# Tuning a minibinder against a Hymenobacter AAA family ATPase

The starting design is a 63-residue minibinder that lays two helices against an AAA family ATPase from Hymenobacter. Every structure and binding outcome here is a computed prediction, not a laboratory measurement.

Target, possibly a single domain: MALYVISGGPGAGKTTLLAALRRAGFVGVAEVSRALIQEQVALGSGLVPWLDLGGFAELAQARMVAQYVAASQHAGPVFFDRGLPDLLAYLEVASQPVPASTHAAVAAHPYQSPVFLAPPWPDIYVNDAERWQTFAEAQALYQALRRTYQALGYPVLDLPKASVAERVAFVQTVVGT

Starting binder: SPEEIIELFEKFWRIAIRIVRKIYEKLEKKYKKNKSKKLKKKVKKAKKILYKLIFIRDFLLGQ

Folding the sequences together gives this model.
Amino acid sequence: MALYVISGGPGAGKTTLLAALRRAGFVGVAEVSRALIQEQVALGSGLVPWLDLGGFAELAQARMVAQYVAASQHAGPVFFDRGLPDLLAYLEVASQPVPASTHAAVAAHPYQSPVFLAPPWPDIYVNDAERWQTFAEAQALYQALRRTYQALGYPVLDLPKASVAERVAFVQTVVGT
Amino acid sequence: SPEEIIELFEKFWRIAIRIVRKIYEKLEKKYKKNKSKKLKKKVKKAKKILYKLIFIRDFLLGQ
Repeated sequence: MALYVISGGPGAGKTTLLAALRRAGFVGVAEVSRALIQEQVALGSGLVPWLDLGGFAELAQARMVAQYVAASQHAGPVFFDRGLPDLLAYLEVASQPVPASTHAAVAAHPYQSPVFLAPPWPDIYVNDAERWQTFAEAQALYQALRRTYQALGYPVLDLPKASVAERVAFVQTVVGT
Repeated sequence: SPEEIIELFEKFWRIAIRIVRKIYEKLEKKYKKNKSKKLKKKVKKAKKILYKLIFIRDFLLGQ
């Protein structure tokens, strides 16, 4: 099986790349949070990030594991929009306890090396202070994700700061397709 | 509808981020002018809160 992760912070073009990989015929697995939130709001369960961050993270973990298991049946490459280690990074930054079950899930569900990480595109000359702060925030998110994956032993490859077509070609070259 | 509720919370979260970012920026400017240990502690706390809100928005709310 060849289960690859594409991760990254806001403003890095991750969603566009995943859409393009799907158009090129690859299997993509969507991130879990939006659908889970919609389900929990409809149920009235209170298991949403703004009411119960830890409980929501448990739901996200379970859905990500289910997606991993289902994708492991596929013979060709599968690209995930975020991996289980993303959950580790966000729980730690949010100062939430990281359950032993989360560490166990990460260890039991290894992805194929390398991990692709979409860096934020620098706009060295910004027109206002808010855009500069937003870039610094995106850089901090990127570095937290990078550190988390590296600490787990994954080689991390930055996606080129280039067109979506060039990024697709880069990914195809690395995974040998 | 659940989508309308999600959009409302995303809007409030964005507003919360902007408020905390302004607080952080004001504290950082004060610290640069007067590098006290008390101000440094306040700056670190505000930055931690800000990045927690941003991480929650980015990962858990689907940005």

The binder's first helix runs along target Ile37, Val41 and Trp50, with salt bridges to Arg34, Glu130 and Glu137. Its second helix sets Phe55, Phe59 and Leu60 against a hydrophobic patch that includes target Leu53, Phe56, Leu87 and Tyr90. Each step modifies the parent sequence, meaning the best design so far.

## Step 1: I6T and L61I

Problem: Binder Ile6 rests against target Ile37 and Gln38, and binder Leu61 against Trp50. True or false: I6T with L61I weakens predicted binding?

Solution: True, so the parent stays. Both new residues touch target Ile37, while binder Glu3 loses its bonds to Arg34 and Gln38. Smaller, polar threonine may cover this surface poorly, though either substitution could be responsible.

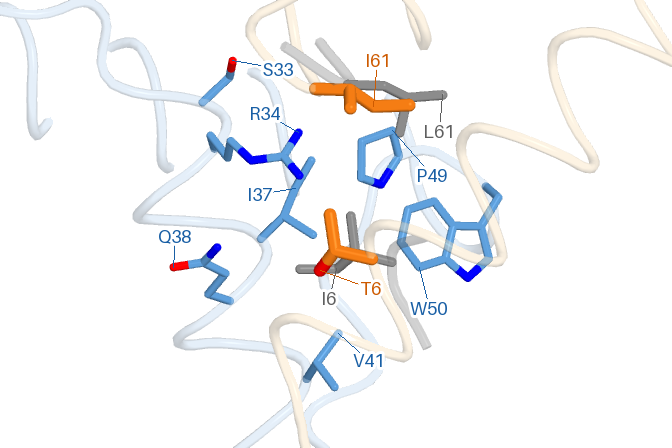
I6T and L61I, with old side chains gray, new ones orange, and target residues including Ile37 and Trp50 blue. Here and below, any dashes link polar atoms that lie close in one sampled model; the text follows the consensus of the predictions, so the two can differ.

## Step 2: L60M

Problem: Binder Leu60 sits among target Pro49, Leu53 and Phe56. Would I regret ordering L60M?

Solution: Not really; predicted binding is about the same, and the parent is kept. Methionine meets the same residues, plausibly because it is similarly sized and also hydrophobic.

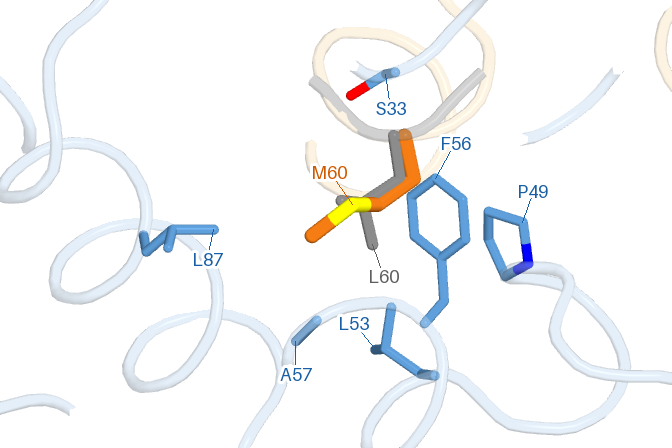
L60M beside target Pro49, Leu53 and Phe56.

## Step 3: P2A

Problem: Binder Pro2 opens the first helix, touching target Val41 and Ala42. Does P2A make the binder stick better?

Solution: No, modelled binding stays roughly where it was, and Pro2 remains. Alanine keeps only the target Val41 contact, suggesting that Ala42 contributes little.

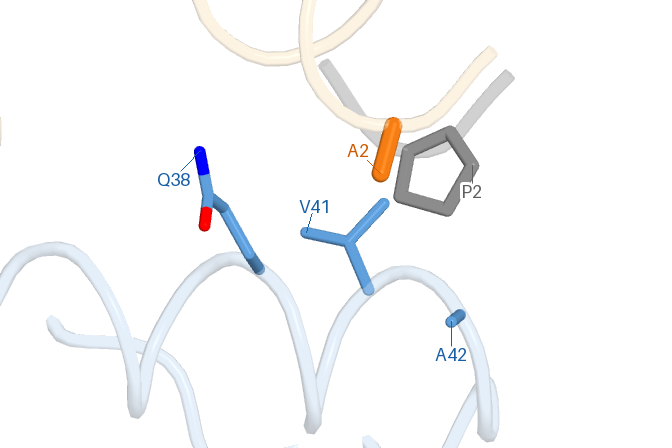
P2A near target Gln38, Val41 and Ala42.

## Step 4: E25Y

Problem: Binder Glu25, on the first helix, only grazes target Gln133. Does E25Y improve or worsen binding?

Solution: It improves predicted binding and enters the parent sequence. Tyrosine settles against target Gln133, where its broad ring probably covers surface that glutamate leaves exposed.

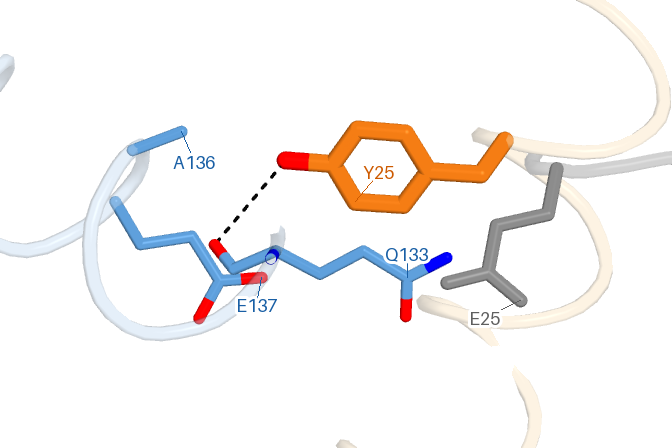
E25Y near target Gln133, Ala136 and Glu137.

## Step 5: W13Y and L60M

Problem: Binder Trp13 leans on target Trp50, while binder Leu60 occupies the Pro49, Leu53 and Phe56 pocket. True or false: W13Y with L60M makes a weaker binder?

Solution: False; it is predicted to be stronger, and both carry forward. Tyrosine keeps target Trp50, and methionine adds target Ala57. L60M alone looks neutral in the earlier parent, hinting that W13Y or the pairing matters.

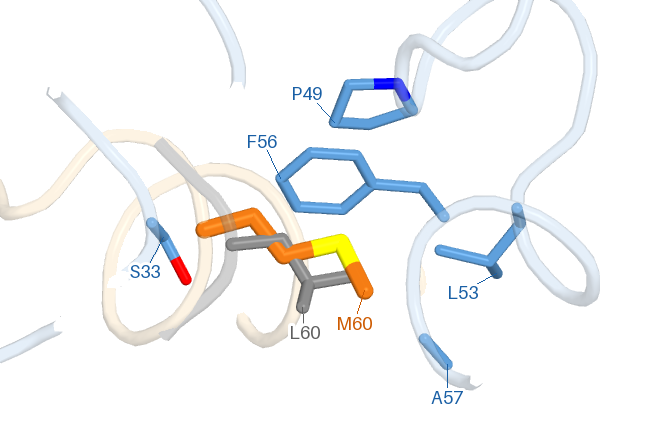
L60M among target Pro49, Leu53, Phe56 and Ala57.

## Step 6: Y51K, I54M, R57P and F59Q

Problem: On the binder's second helix, Tyr51 and Ile54 touch target Glu137, Arg57 brushes target Pro10, and Phe59 nestles against target Arg82, Leu87 and Tyr90. Would I regret ordering these substitutions?

Solution: Probably; predicted binding gets far worse, and they are dropped. No reliable bound arrangement emerges. Proline may disrupt the helix, and losing two aromatic rings probably strips away hydrophobic packing.

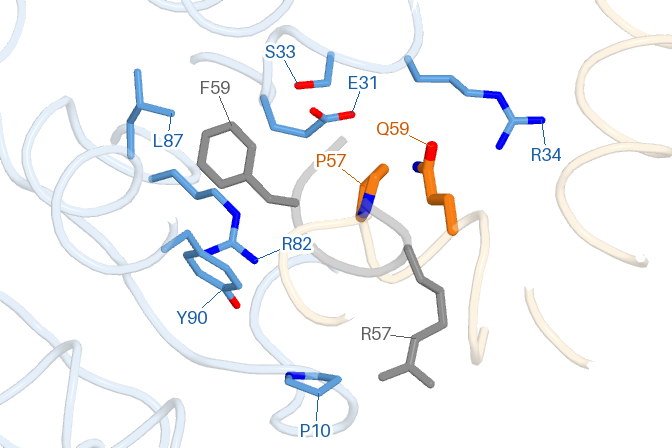
F59Q and R57P laid onto the parent's pose, near target Pro10, Arg82, Leu87 and Tyr90.

## Step 7: M60W

Problem: Binder Met60 contacts target Pro49, Leu53, Phe56 and Ala57. Does M60W help the binder stick?

Solution: No, computed binding worsens, so methionine stays. Tryptophan keeps those neighbours and adds target Ser33, Ala60 and Leu87. The contacts don't explain the loss, although the rigid ring may crowd the pocket.

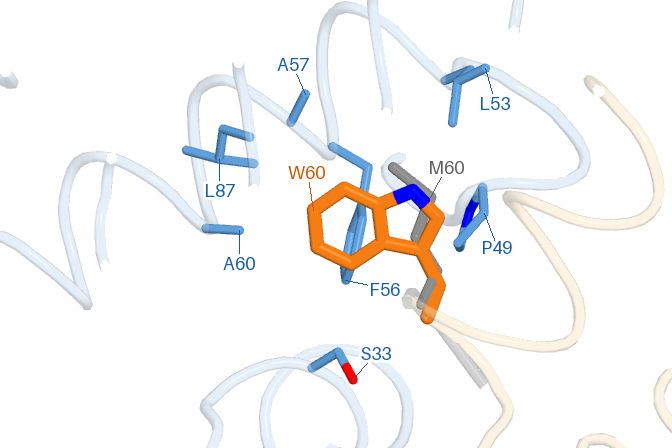
M60W among target Ser33, Phe56, Ala60 and Leu87.

## Step 8: P2L

Problem: Binder Pro2 still lies against target Val41 and Ala42. Can you tell whether P2L improves or worsens binding?

Solution: It worsens predicted binding and is set aside. Leucine touches the same pair, but binder Ile56 loses target Pro49, and binder Leu61 loses a backbone hydrogen bond to Arg34. Since alanine is tolerated, leucine's bulk may be nudging the binder.

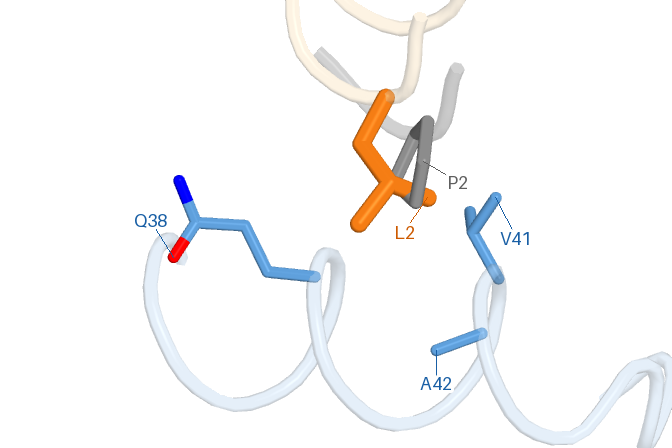
P2L beside target Gln38, Val41 and Ala42.

## Step 9: L50G and K52P

Problem: Binder Leu50 skims target Glu137, and binder Lys52 lies along Leu53 and Gln96. True or false: L50G with K52P weakens binding?

Solution: True, the prediction is far worse, and neither is kept. The binder can no longer be placed with confidence. Flexible glycine and proline, which lacks a backbone hydrogen-bond donor, probably destabilize the second helix.

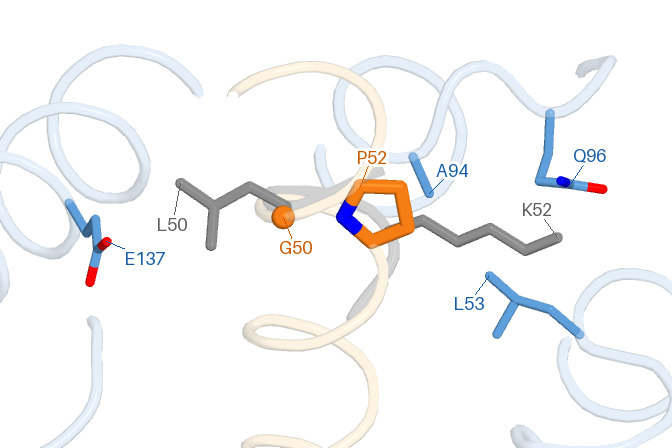
K52P and L50G near target Leu53, Gln96 and Glu137.

## Step 10: R18N, M60V, L61F and Q63S

Problem: In the binder, Arg18 pairs with target Glu130, Met60 fills its pocket, Leu61's backbone bonds to target Arg34, and Gln63 grazes that arginine. Is this set something I'd regret ordering?

Solution: Probably; expected binding drops, and the parent stands. Asparagine finds no steady partner, valine touches target Ile37 and Pro49, and phenylalanine and serine make only glancing contacts. A lost salt bridge and an underfilled pocket are both plausible causes.

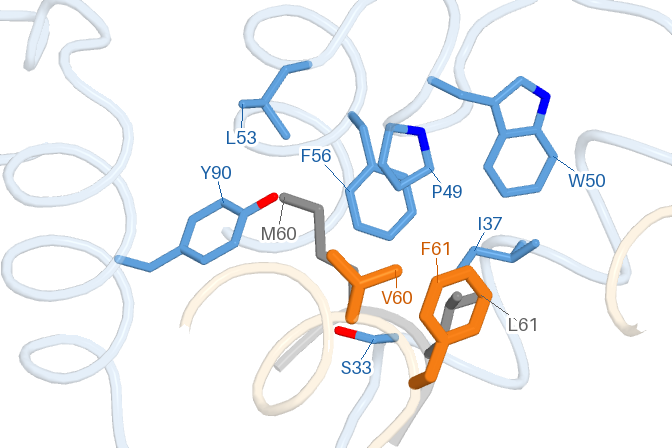
M60V and L61F near target Ile37, Pro49, Trp50 and Phe56.

## Step 11: P2M, E3Q, D58Y and F59R

Problem: Binder Pro2 touches target Val41, and binder Glu3 and Asp58 pair with Arg34 and Arg82, respectively. Binder Phe59 sits against Leu87 and Tyr90. Do these substitutions tighten the grip?

Solution: No, predicted binding is worse, and none is retained. The binder shifts. Methionine adds target Gln38, but both salt bridges vanish, and tyrosine keeps only target Pro10. The new arginine lands near target Arg82, where like charges probably repel.

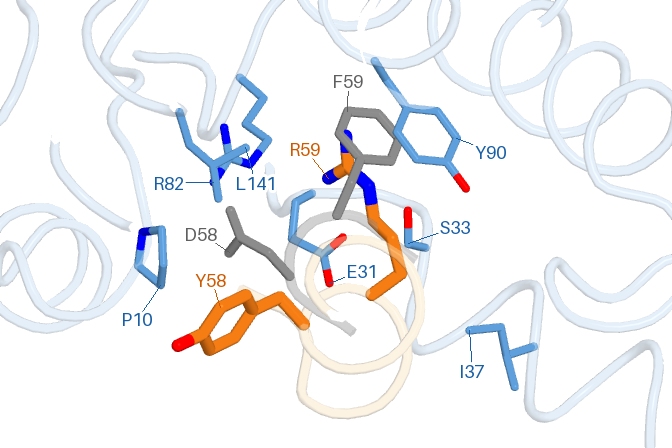
F59R and D58Y near target Pro10, Ser33, Arg82 and Tyr90.

## Step 12: E3D, I6A, K52D and M60H

Problem: Binder Glu3 and Ile6 engage target Arg34 and Gln38, while binder Lys52 and Met60 both touch Leu53. Does this set improve or worsen binding?

Solution: It greatly worsens modelled binding and is discarded. The aspartates hydrogen-bond to target Gln38 and Gln96, but position 3 loses its salt bridge and alanine hardly reaches target Ile37. Histidine keeps methionine's neighbours, yet may be too polar for them.

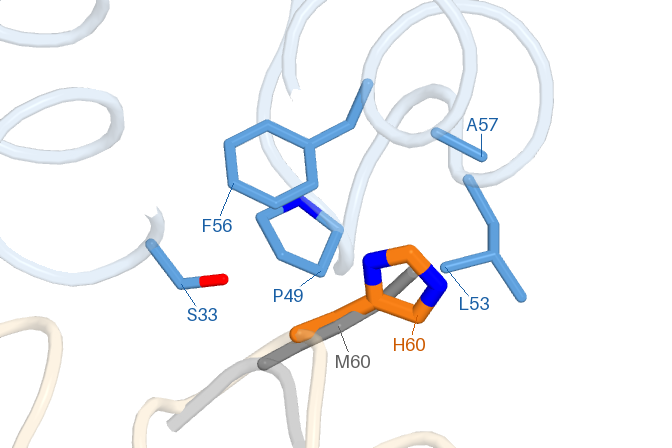
M60H among target Pro49, Leu53, Phe56 and Ala57.

## Step 13: Y51W

Problem: Binder Tyr51 covers target Val93, Glu137 and Ala140. True or false: Y51W makes a weaker binder?

Solution: False; predicted binding barely shifts, and tyrosine stays. Tryptophan adds target Leu141, but binder Asp58 loses its polar bonds to Arg82 and Tyr90. Gain and loss may cancel.

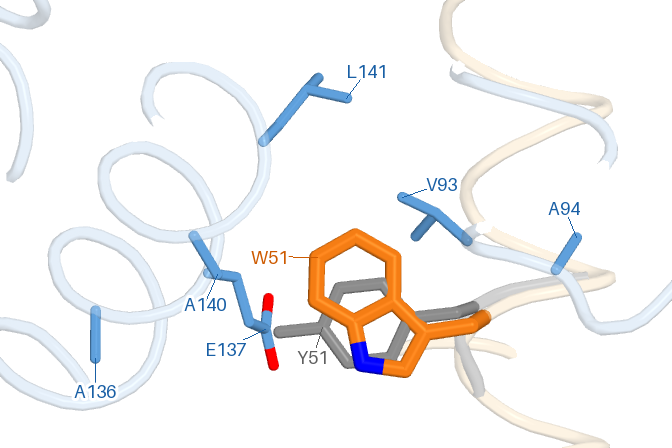
Y51W against target Val93, Glu137, Ala140 and Leu141.

## Step 14: I6Y, Y13I, L50R and K52S

Problem: In the binder, Ile6 touches target Arg34, Ile37 and Gln38, Tyr13 meets target Trp50, Leu50 grazes target Glu137, and Lys52 lines target Leu53 and Gln96. Would I regret ordering this set?

Solution: No, it improves predicted binding and becomes the parent sequence. Binder Tyr6 hydrogen-bonds to target Arg34 and reaches Trp50, which binder Ile13 releases. Binder Arg50 forms a salt bridge with target Glu137 and bonds to the Gln133 backbone, while binder Ser52 hydrogen-bonds to Gln96. These polar links probably help, though no substitution is isolated.

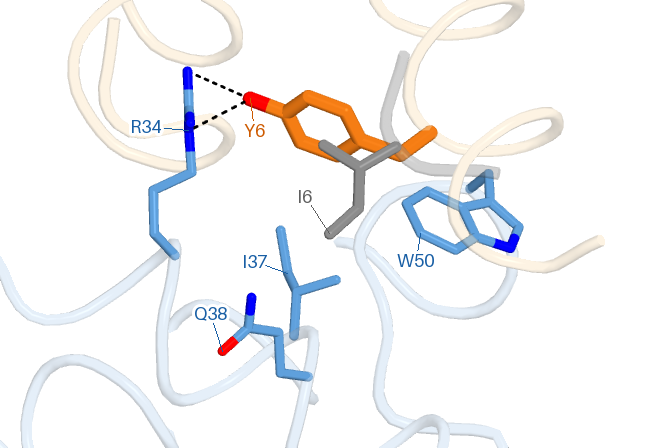
I6Y beside target Arg34, Ile37, Gln38 and Trp50.

## Step 15: Y6V, F9E, R50L and M60L

Problem: Binder Tyr6 and Phe9 share target Trp50, binder Arg50 pairs with Glu137, and binder Met60 sits in its pocket. Do these substitutions make the binder stick better?

Solution: No, computed binding declines, and the parent holds. Valine lacks tyrosine's hydrogen bond, glutamate puts a charge against target Trp50, and binder Leu50 cannot form a salt bridge. Binder Leu60 loses target Leu53, though step 2 suggests this exchange matters less.

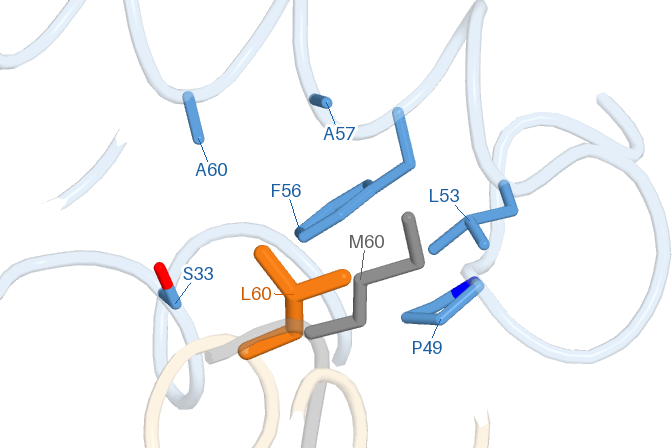
M60L among target Pro49, Leu53 and Phe56.

## Step 16: R18K, Y51F, F59G and L61M

Problem: Binder Arg18, Tyr51 and Leu61 contact target Glu130, Val93 and Pro49, respectively, and binder Phe59 tucks against Met64, Arg82 and Leu87. Does replacing them improve or worsen binding?

Solution: It makes predicted binding far worse, so the parent is kept. The binder moves, and lysine and methionine scarcely reach the target. Binder Phe51 keeps most of tyrosine's contacts, while Gly59 offers only a backbone hydrogen bond to target Arg34. The missing ring at 59 is a likely but unproven cause.

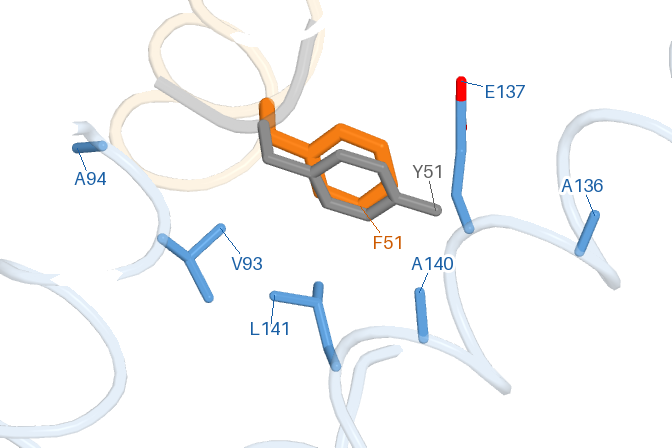
Y51F near target Val93, Ala94, Glu137 and Ala140.

## What this target wants

The best design comes from step 14 and is predicted to bind far better than the start. It carries I6Y, W13I, E25Y, L50R, K52S and L60M.

Final sequence: SPEEIYELFEKFIRIAIRIVRKIYYKLEKKYKKNKSKKLKKKVKKAKKIRYSLIFIRDFMLGQ

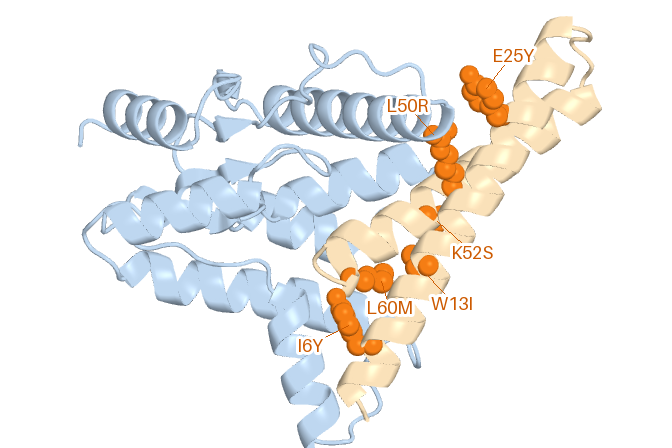
The final complex, with the target pale blue, the binder pale orange and substituted side chains as orange spheres.

The predictions favor an intact second helix with a hydrophobic face: an aromatic ring at binder position 51, Phe55 and Phe59 against target Leu87, and methionine or leucine at binder position 60. Alongside them, binder Asp58 hydrogen-bonds to target Tyr90.

Around that core, they favor binder Tyr6 and Phe9 against target Trp50, and binder arginines at 18, 21 and 50 facing the target's acidic Glu130 and Glu137. Binder Tyr25, which ends up against target Trp132, is the only gain traced to a single substitution.

The predictions argue against tryptophan at binder position 60 and leucine at 2. With less certainty, because the substitutions come in groups, they also disfavor proline or glycine in the second helix, removing the ring at 59, and small or polar side chains at 6 or 60, apart from tyrosine at 6.